# Side-chain changes in a minibinder against a chagasin domain protein

The target was a bacterial proteinase inhibitor I42 chagasin domain-containing protein, possibly just one domain of it.

Target sequence: MAEINPIVVMGVAGKVVDLPVAQGPATGYSWVLDLPPGVVRVEDAPAKQSDSEKLLGASASGAMRVVAPKGNYRLTARLVRPWEPDNPATTMLIDLVIG

Starting minibinder, 67 residues: SEERRRRTAEMLRELRRYQKELEIYAQSENPRIRNQARIILEKMEELGDLEILLRAVYSFFRYWINN

Here is the predicted structure of the unmutated complex.
Amino acid sequence: MAEINPIVVMGVAGKVVDLPVAQGPATGYSWVLDLPPGVVRVEDAPAKQSDSEKLLGASASGAMRVVAPKGNYRLTARLVRPWEPDNPATTMLIDLVIG
Amino acid sequence: SEERRRRTAEMLRELRRYQKELEIYAQSENPRIRNQARIILEKMEELGDLEILLRAVYSFFRYWINN
């Protein structure tokens, strides 16, 4: 019933990969990435400077990014309140395919 | 087998339908969209796992374009 269909993100070994996850406006919620061994989180992308995104209340930071060697990985991104990390509002599964 | 060959042909046909649109997004000014579209197109040329490629295409349009 509560089946989650993983998102596929493709990348290149040793190159930074943008994930489809970015911190939103300050709402009391934060995205938390659970990374398997071998996948290393790097600094988030710069916030977008598009005028239309500024007018629409764009995210507080840019996309979360990772680097990994060649392989297939399962990442979990959870949107949580910091004091309730085990009760996510949203869970996103990512199949990271690195060639 | 004939069934596997038929399914392979169907997946290739589906991927070709998206290729032209992906080529447009591979020129996007948004680096997140541009980079993912280019990687998908590159992997389509390598004729890798077609099912994974289709899932990547569907994920791209659902979460990168519509998000």
């Amino acid at each position: 019933m509560a089946e989650i269909n993983p998102i596929v993100v493709m990348g290149v070994a040793g190159k930074v990969v943008d994930l489809p996850v970015a911190q939103g406006p300050a709402t009391g919620y934060s995205w938390v990435l659970d990374l398997p061994p071998g996948v290393v989180r790097v600094e988030d992308a710069p916030a977008k400077q598009s005028d239309s995104e500024k007018l629409l209340g764009a995210s507080a930071s840019g996309a979360m990014r990772v680097v990994a060697p060649k392989g297939n990985y399962r990442l979990t991104a959870r949107l949580v309140r910091p004091w309730e990390p085990d009760n996510p509002a949203t869970t996103m599964l990512i199949d990271l395919v690195i060639g | 087998s004939e069934e596997r060959r038929r399914r392979t042909a169907e997946m290739l046909r589906e991927l070709r339908r998206y290729q032209k649109e992906l080529e447009i997004y591979a020129q996007s000014e948004n680096p997140r969209i541009r980079n993912q579209a280019r990687i998908i197109l590159e992997k389509m040329e390598e004729l890798g796992d077609l099912e994974i490629l289709l899932r990547a295409v569907y994920s791209f349009f659902r979460y990168w374009i519509n998000n």

All structures and changes in binding described here were computed, not measured.

The starting design laid helices 2 and 3 against the target strand running from Ile7 to Val12. Binder residues Gln36, Ile39, Lys43, Leu53 and Ala56 surrounded the target's Met10, while Gln36 and Ser59 hydrogen-bonded to the strand's backbone. The binder's Arg55 formed a salt bridge with target Asp95, and binder Arg32, Tyr63 and Trp64 made further contacts. Each new design was built on the best one so far, called the template.

## 1. Gln36 to Phe

Gln36, on binder helix 2, lay against target Val9 and Met10 and hydrogen-bonded to the Met10 backbone. The Phe36 variant was predicted to bind worse and was dropped. It had no reliable placement on the target. A phenyl ring cannot replace the amide's hydrogen bond, which may explain the loss.

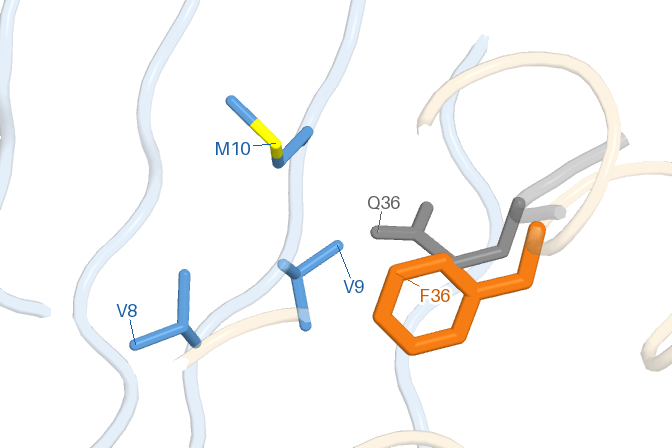
Gln36 to Phe, with the old side chain in gray, the new one in orange, and target Val8, Val9 and Met10 in blue. Only one of the repeated predictions is pictured each time, with dashes for its possible hydrogen bonds; a bond that most other predictions lack is treated as absent in the text.

## 2. Leu53 to Phe

Leu53, on binder helix 3, touched target Met10. The modelled interaction suffered with phenylalanine here, and the template stayed. The binder's position became uncertain. Both residues are hydrophobic, so the ring's size or shape was the likelier problem.

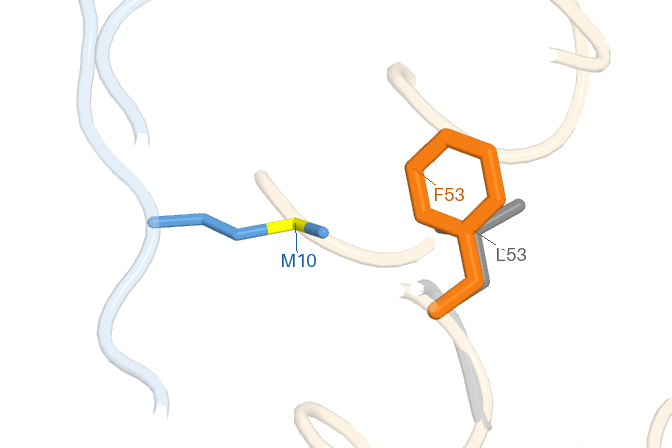
Leu53 to Phe, beside target Met10.

## 3. Leu53 to Arg

The same leucine next to target Met10 was given a long, charged replacement. The predicted change in binding was a large decrease, and leucine was retained. No dependable pose emerged. Arginine probably brought a charge that needs water or a polar partner into a nonpolar contact.

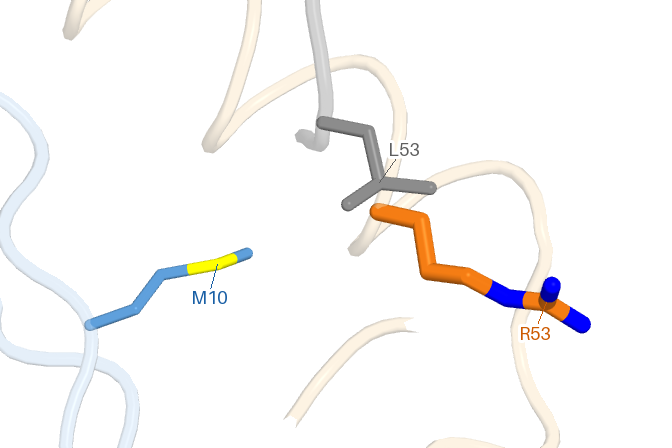
Leu53 to Arg, laid onto the earlier design's pose, with target Met10.

## 4. Glu14 to Leu

Glu14, on binder helix 1, had no lasting contact with the target. With leucine there, the complex was expected to be about as stable as before, and the change was not kept. Leu14 made no steady contact either, as suited a position away from the interface.

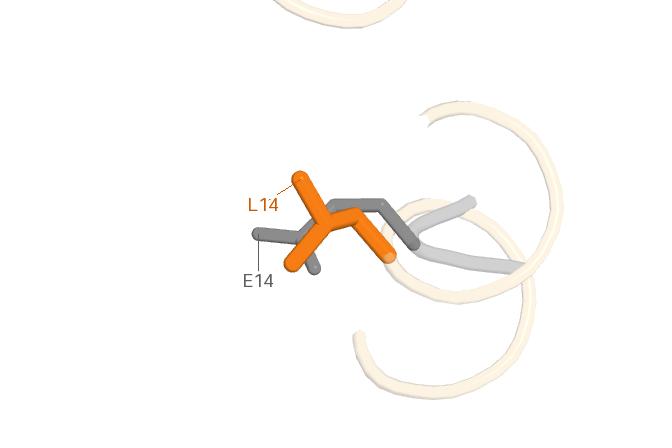
Glu14 to Leu, with no target residue near enough to draw.

## 5. Ser59 to Met

Ser59, on binder helix 3, sat against target Ile7 and Val8 and hydrogen-bonded to the Val8 backbone. The Met59 variant was predicted to bind far worse and was discarded. It could not be placed with confidence. Methionine removed the hydroxyl and added bulk close to the strand, and either could have hurt.

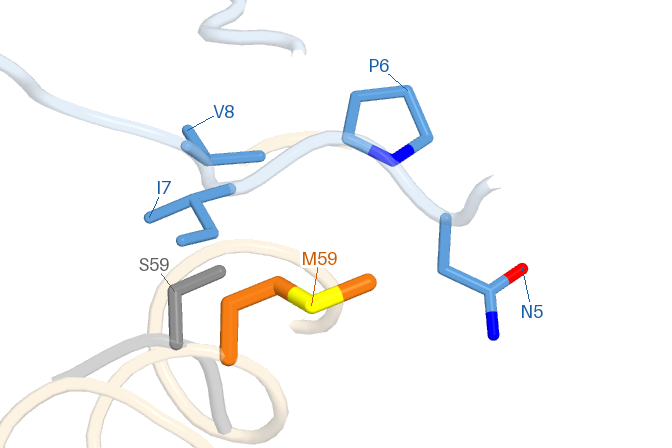
Ser59 to Met, with target Asn5, Pro6, Ile7 and Val8.

## 6. Tyr63 to Phe

Tyr63, near the end of binder helix 3, rested on target Ile7. The computed interaction was essentially unaffected by phenylalanine, so the template stood. Phe63 still touched Ile7, although binder Trp64 lost contact with target Val9. The tyrosine hydroxyl appeared to contribute little.

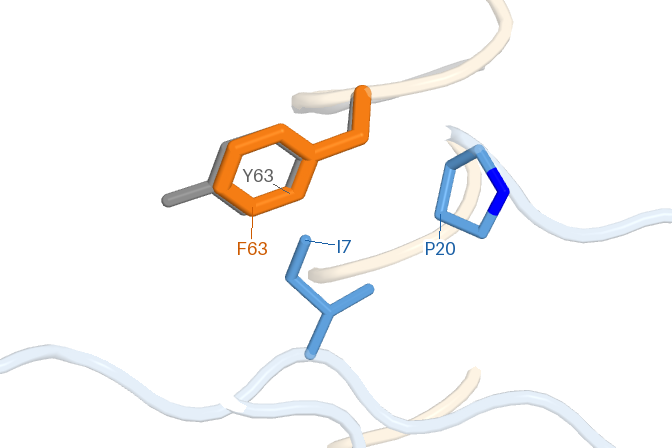
Tyr63 to Phe, with target Ile7 and Pro20.

## 7. Ala56 to Phe

The methyl group of Ala56, on binder helix 3, met target Val8 and Met10. The predicted effect of phenylalanine was a large drop in binding, and alanine stayed. The model gave no trustworthy arrangement of the complex. The ring probably needed more room than existed between helix and strand.

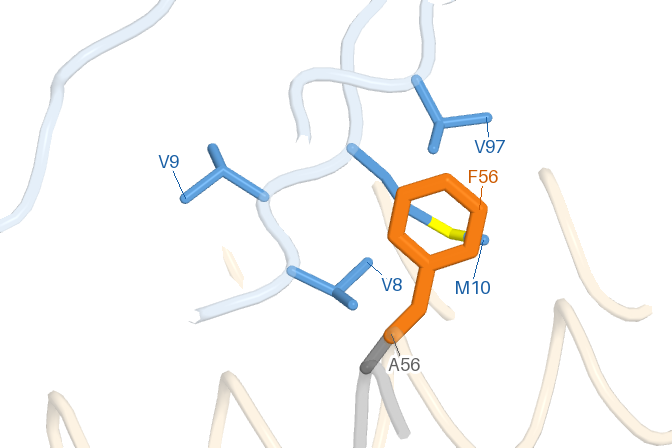
Ala56 to Phe, superimposed on the earlier design's pose, with target Val8, Val9, Met10 and Val97.

## 8. Lys43 to Phe

Lys43, on binder helix 2, leaned on target Met10. Once the binder acquired Phe43, the complex was expected to be more stable, and this design became the template. The ring kept the Met10 contact and also reached target Gly99. It likely covered this largely nonpolar patch better than a flexible, charged lysine could.

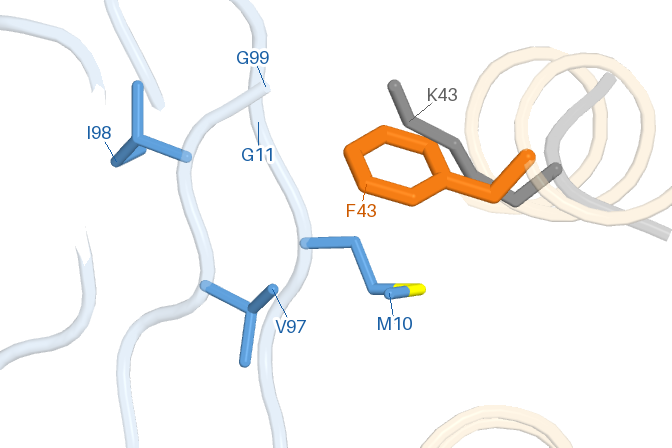
Lys43 to Phe, with target Met10, Gly11, Val97, Ile98 and Gly99.

## 9. Leu53 to Phe

Binder Leu53 still touched target Met10 in the template carrying Phe43. Here the Phe53 variant was predicted to bind worse and was set aside. This time the complex had a defined pose, with the ring against Met10. That contact alone did not explain the loss, though leucine's shape may have fitted more closely.

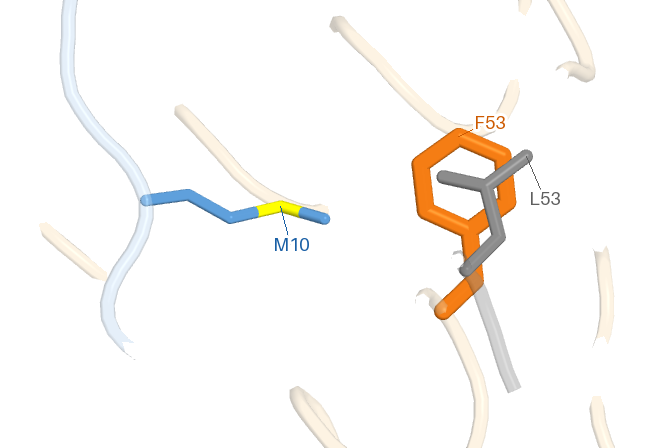
Leu53 to Phe, shown with target Met10.

## 10. Ala56 to Gln

Binder Ala56, against target Val8 and Met10, was exchanged for a longer, polar residue. The predicted interaction suffered badly, and the template was unchanged. No reliable binding mode was found. Since flexible glutamine had fared like rigid phenylalanine, size seemed to be the shared difficulty.

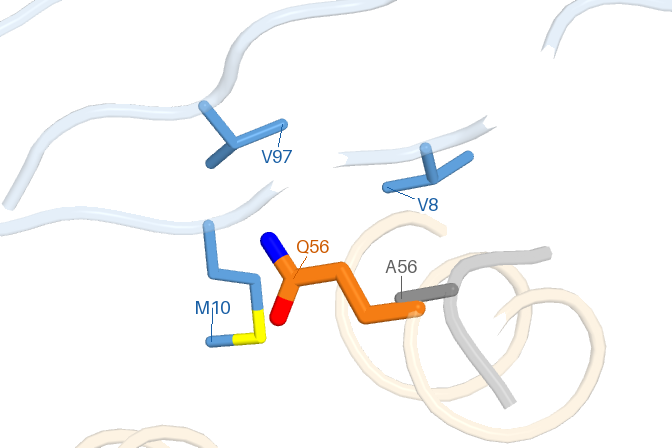
Ala56 to Gln, with target Val8, Met10 and Val97.

## 11. Ser59 to Met

In the Phe43 template, binder Ser59 touched target Ile7 and Val8 and held its hydrogen bond to the Val8 backbone. The computed change in binding with methionine was a decrease, so serine remained.

Met59 contacted target Ile7, Val8 and Val9 but lacked the hydrogen bond, and binder Trp64 traded target Val9 for Leu19. The added nonpolar contact apparently did not make up for losing a small side chain that bonded to the backbone.

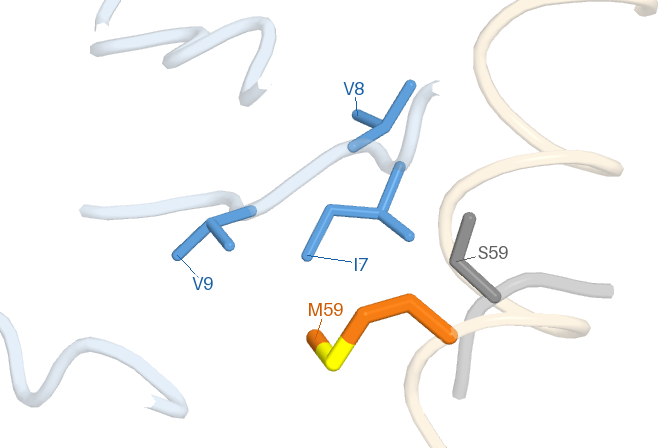
Ser59 to Met, with target Ile7, Val8 and Val9.

## 12. Leu53 to Ala

This change shortened binder Leu53, which lay on target Met10, to a methyl side chain. With Ala53, the complex was expected to be less stable, and the change was dropped.

Alanine made no steady target contact. Binder Phe43 also lost target Gly99, while binder Ile52 picked up target Val97. Taken with the phenylalanine and arginine results, this suggested that position 53 needed a nonpolar side chain of medium size.

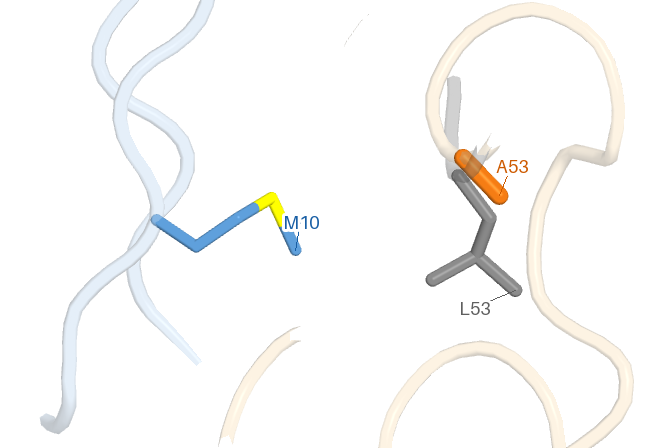
Leu53 to Ala, with target Met10.

## 13. Arg32 to Ala

Arg32, on binder helix 2, contacted the target's Asp18 and Ala63. The Ala32 variant was predicted to bind better and became the template, with Phe43 carried along. Alanine kept only the Asp18 contact. The arginine had formed no salt bridge with that aspartate, so confining its long, charged chain may have cost more than its contacts returned.

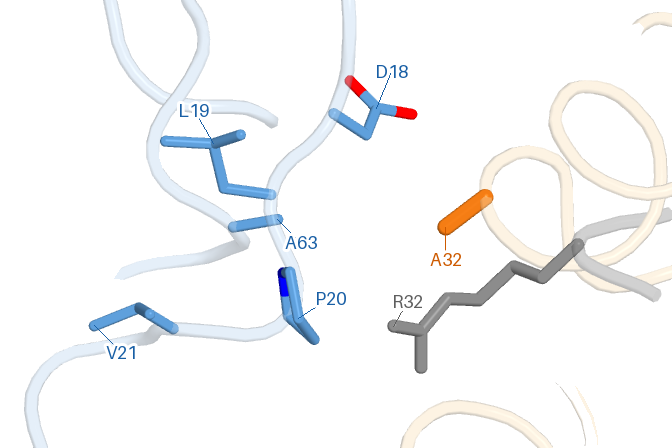
Arg32 to Ala, with target Asp18, Leu19, Pro20, Val21 and Ala63.

## 14. Ile39 to Val

Ile39, on binder helix 2, covered target Met10 and Gly11. The modelled interaction benefited from valine, which joined Ala32 and Phe43 in the template. Val39 touched the same residues, so the contacts did not explain the gain. Being one carbon smaller, it may have let the helix settle more comfortably on the strand.

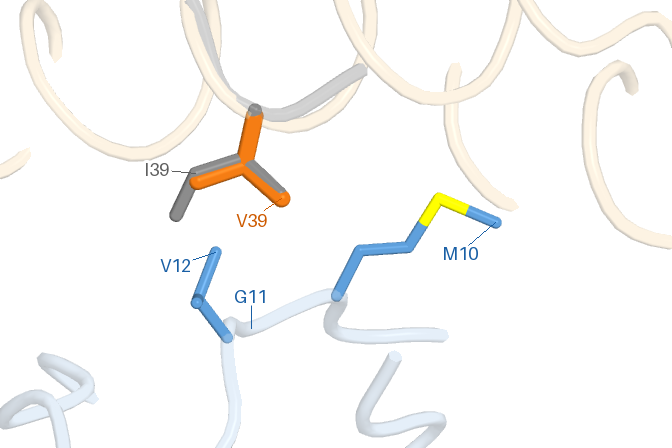
Ile39 to Val, with target Met10, Gly11 and Val12.

## 15. Ala56 to Ile

A branched, nonpolar side chain replaced binder Ala56 where it met target Val8 and Met10. The predicted result was a steep fall in binding, and the template kept alanine. The variant had no well-defined position on the target. Isoleucine suited these hydrophobic neighbours chemically, which strengthened the inference that space was the limit.

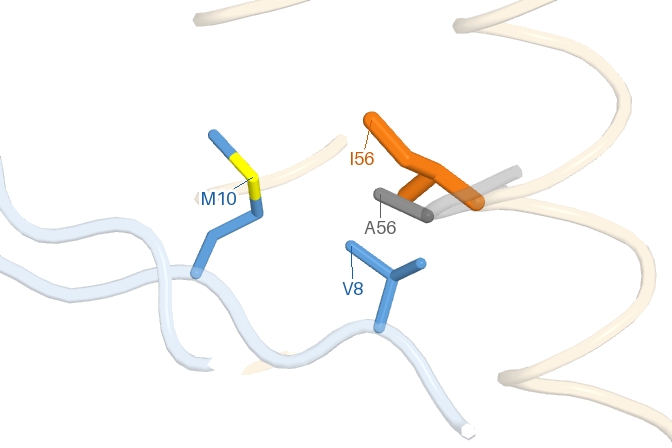
Ala56 to Ile, with target Val8 and Met10.

## 16. Trp64 to Leu

Trp64, on binder helix 3, spanned Val9 in the target's strand and Pro20 in a target loop. With leucine substituted, the complex was expected to be less stable, so tryptophan was kept. Leu64 had no persistent target contact, and neighbouring binder Tyr63 lost target Ile7. The broad indole probably supplied reach that leucine lacked and helped seat this end of the helix.

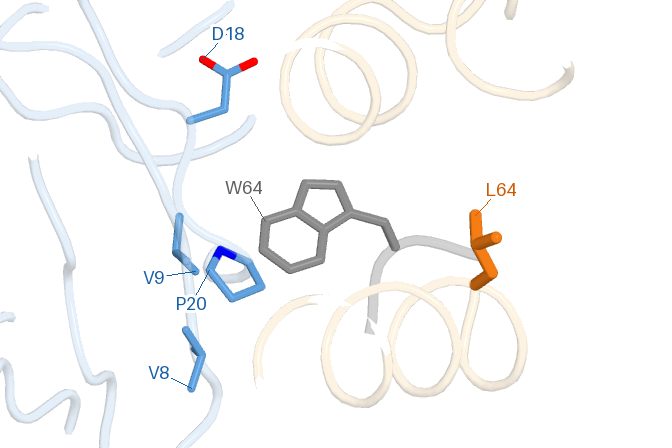
Trp64 to Leu, with target Val8, Val9, Asp18 and Pro20.

## 17. Glu42 to Asn

Glu42, on binder helix 2, only grazed target Val12. The Asn42 variant was predicted to bind about as well and was not adopted. Asparagine had no steady hold on the target. Elsewhere, binder Gln36 regained packing against target Met10 and binder Phe43 reached target Val97, without evident benefit. Position 42 seemed peripheral.

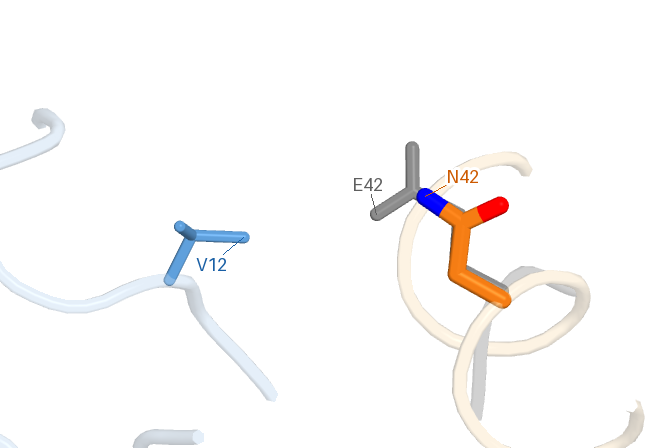
Glu42 to Asn, with target Val12.

## 18. Ala56 to Gln

Binder Ala56 still sat on target Val8 and Met10 in the template carrying Ala32, Val39 and Phe43. The predicted interaction suffered greatly with glutamine, and the template stood. Once again the binder could not be placed reliably. The changes on helix 2 had apparently opened no extra room here.

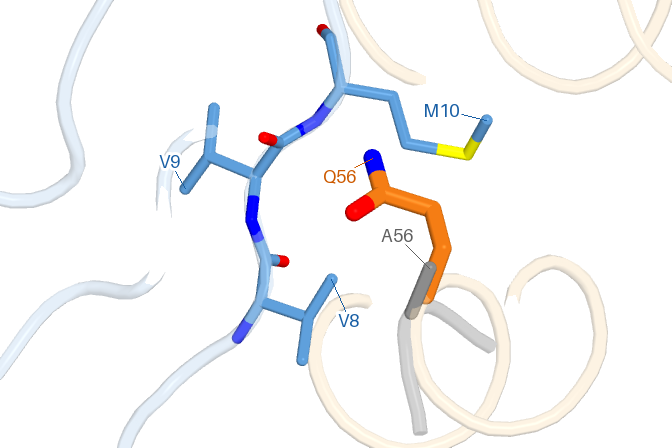
Ala56 to Gln, with target Val8, Val9 and Met10.

## The final design and what the target wants

The best design carried Lys43 to Phe, Arg32 to Ala and Ile39 to Val, all on helix 2. It was predicted to bind far better than the starting design, and its interface was modelled with confidence.

Final sequence: SEERRRRTAEMLRELRRYQKELEIYAQSENPAIRNQARVILEFMEELGDLEILLRAVYSFFRYWINN

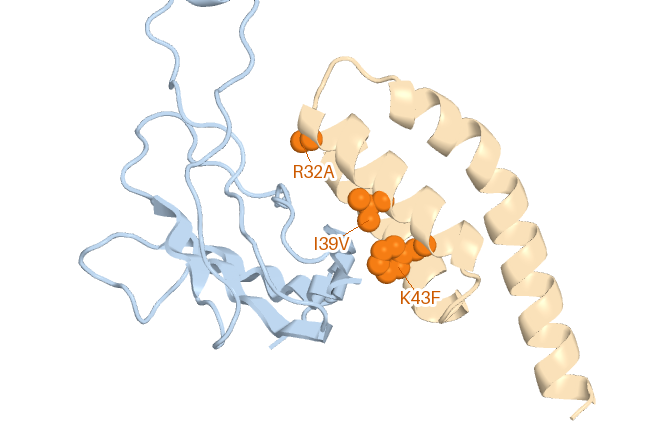
The whole final complex, with the target in pale blue, the binder in pale orange, and the side chains that differ from the start as orange spheres.

The predictions favored a closely fitted nonpolar surround for target Met10. On the binder, this meant a compact valine at 39, a phenylalanine at 43 that also reached target Gly99, a medium-sized leucine at 53 and a small alanine at 56. They also favored polar side chains at binder positions 36 and 59, where glutamine and serine hydrogen-bonded to the backbone of target Met10 and Val8, respectively.

At the end of helix 3, the models preferred the large Trp64 across target Val9 and Pro20, while tyrosine and phenylalanine served about equally at binder position 63. Beside target Asp18, alanine was preferred to arginine at binder position 32. Binder Arg55 retained its salt bridge with target Asp95 and hydrogen-bonded to the backbone of target Pro6, but its contribution was never tested.

The predictions argued against enlarging binder Ala56, against making Leu53 charged, aromatic or very short, and against shrinking Trp64. They also disfavored giving up the backbone hydrogen bond of binder Gln36 or Ser59 for extra hydrophobic bulk.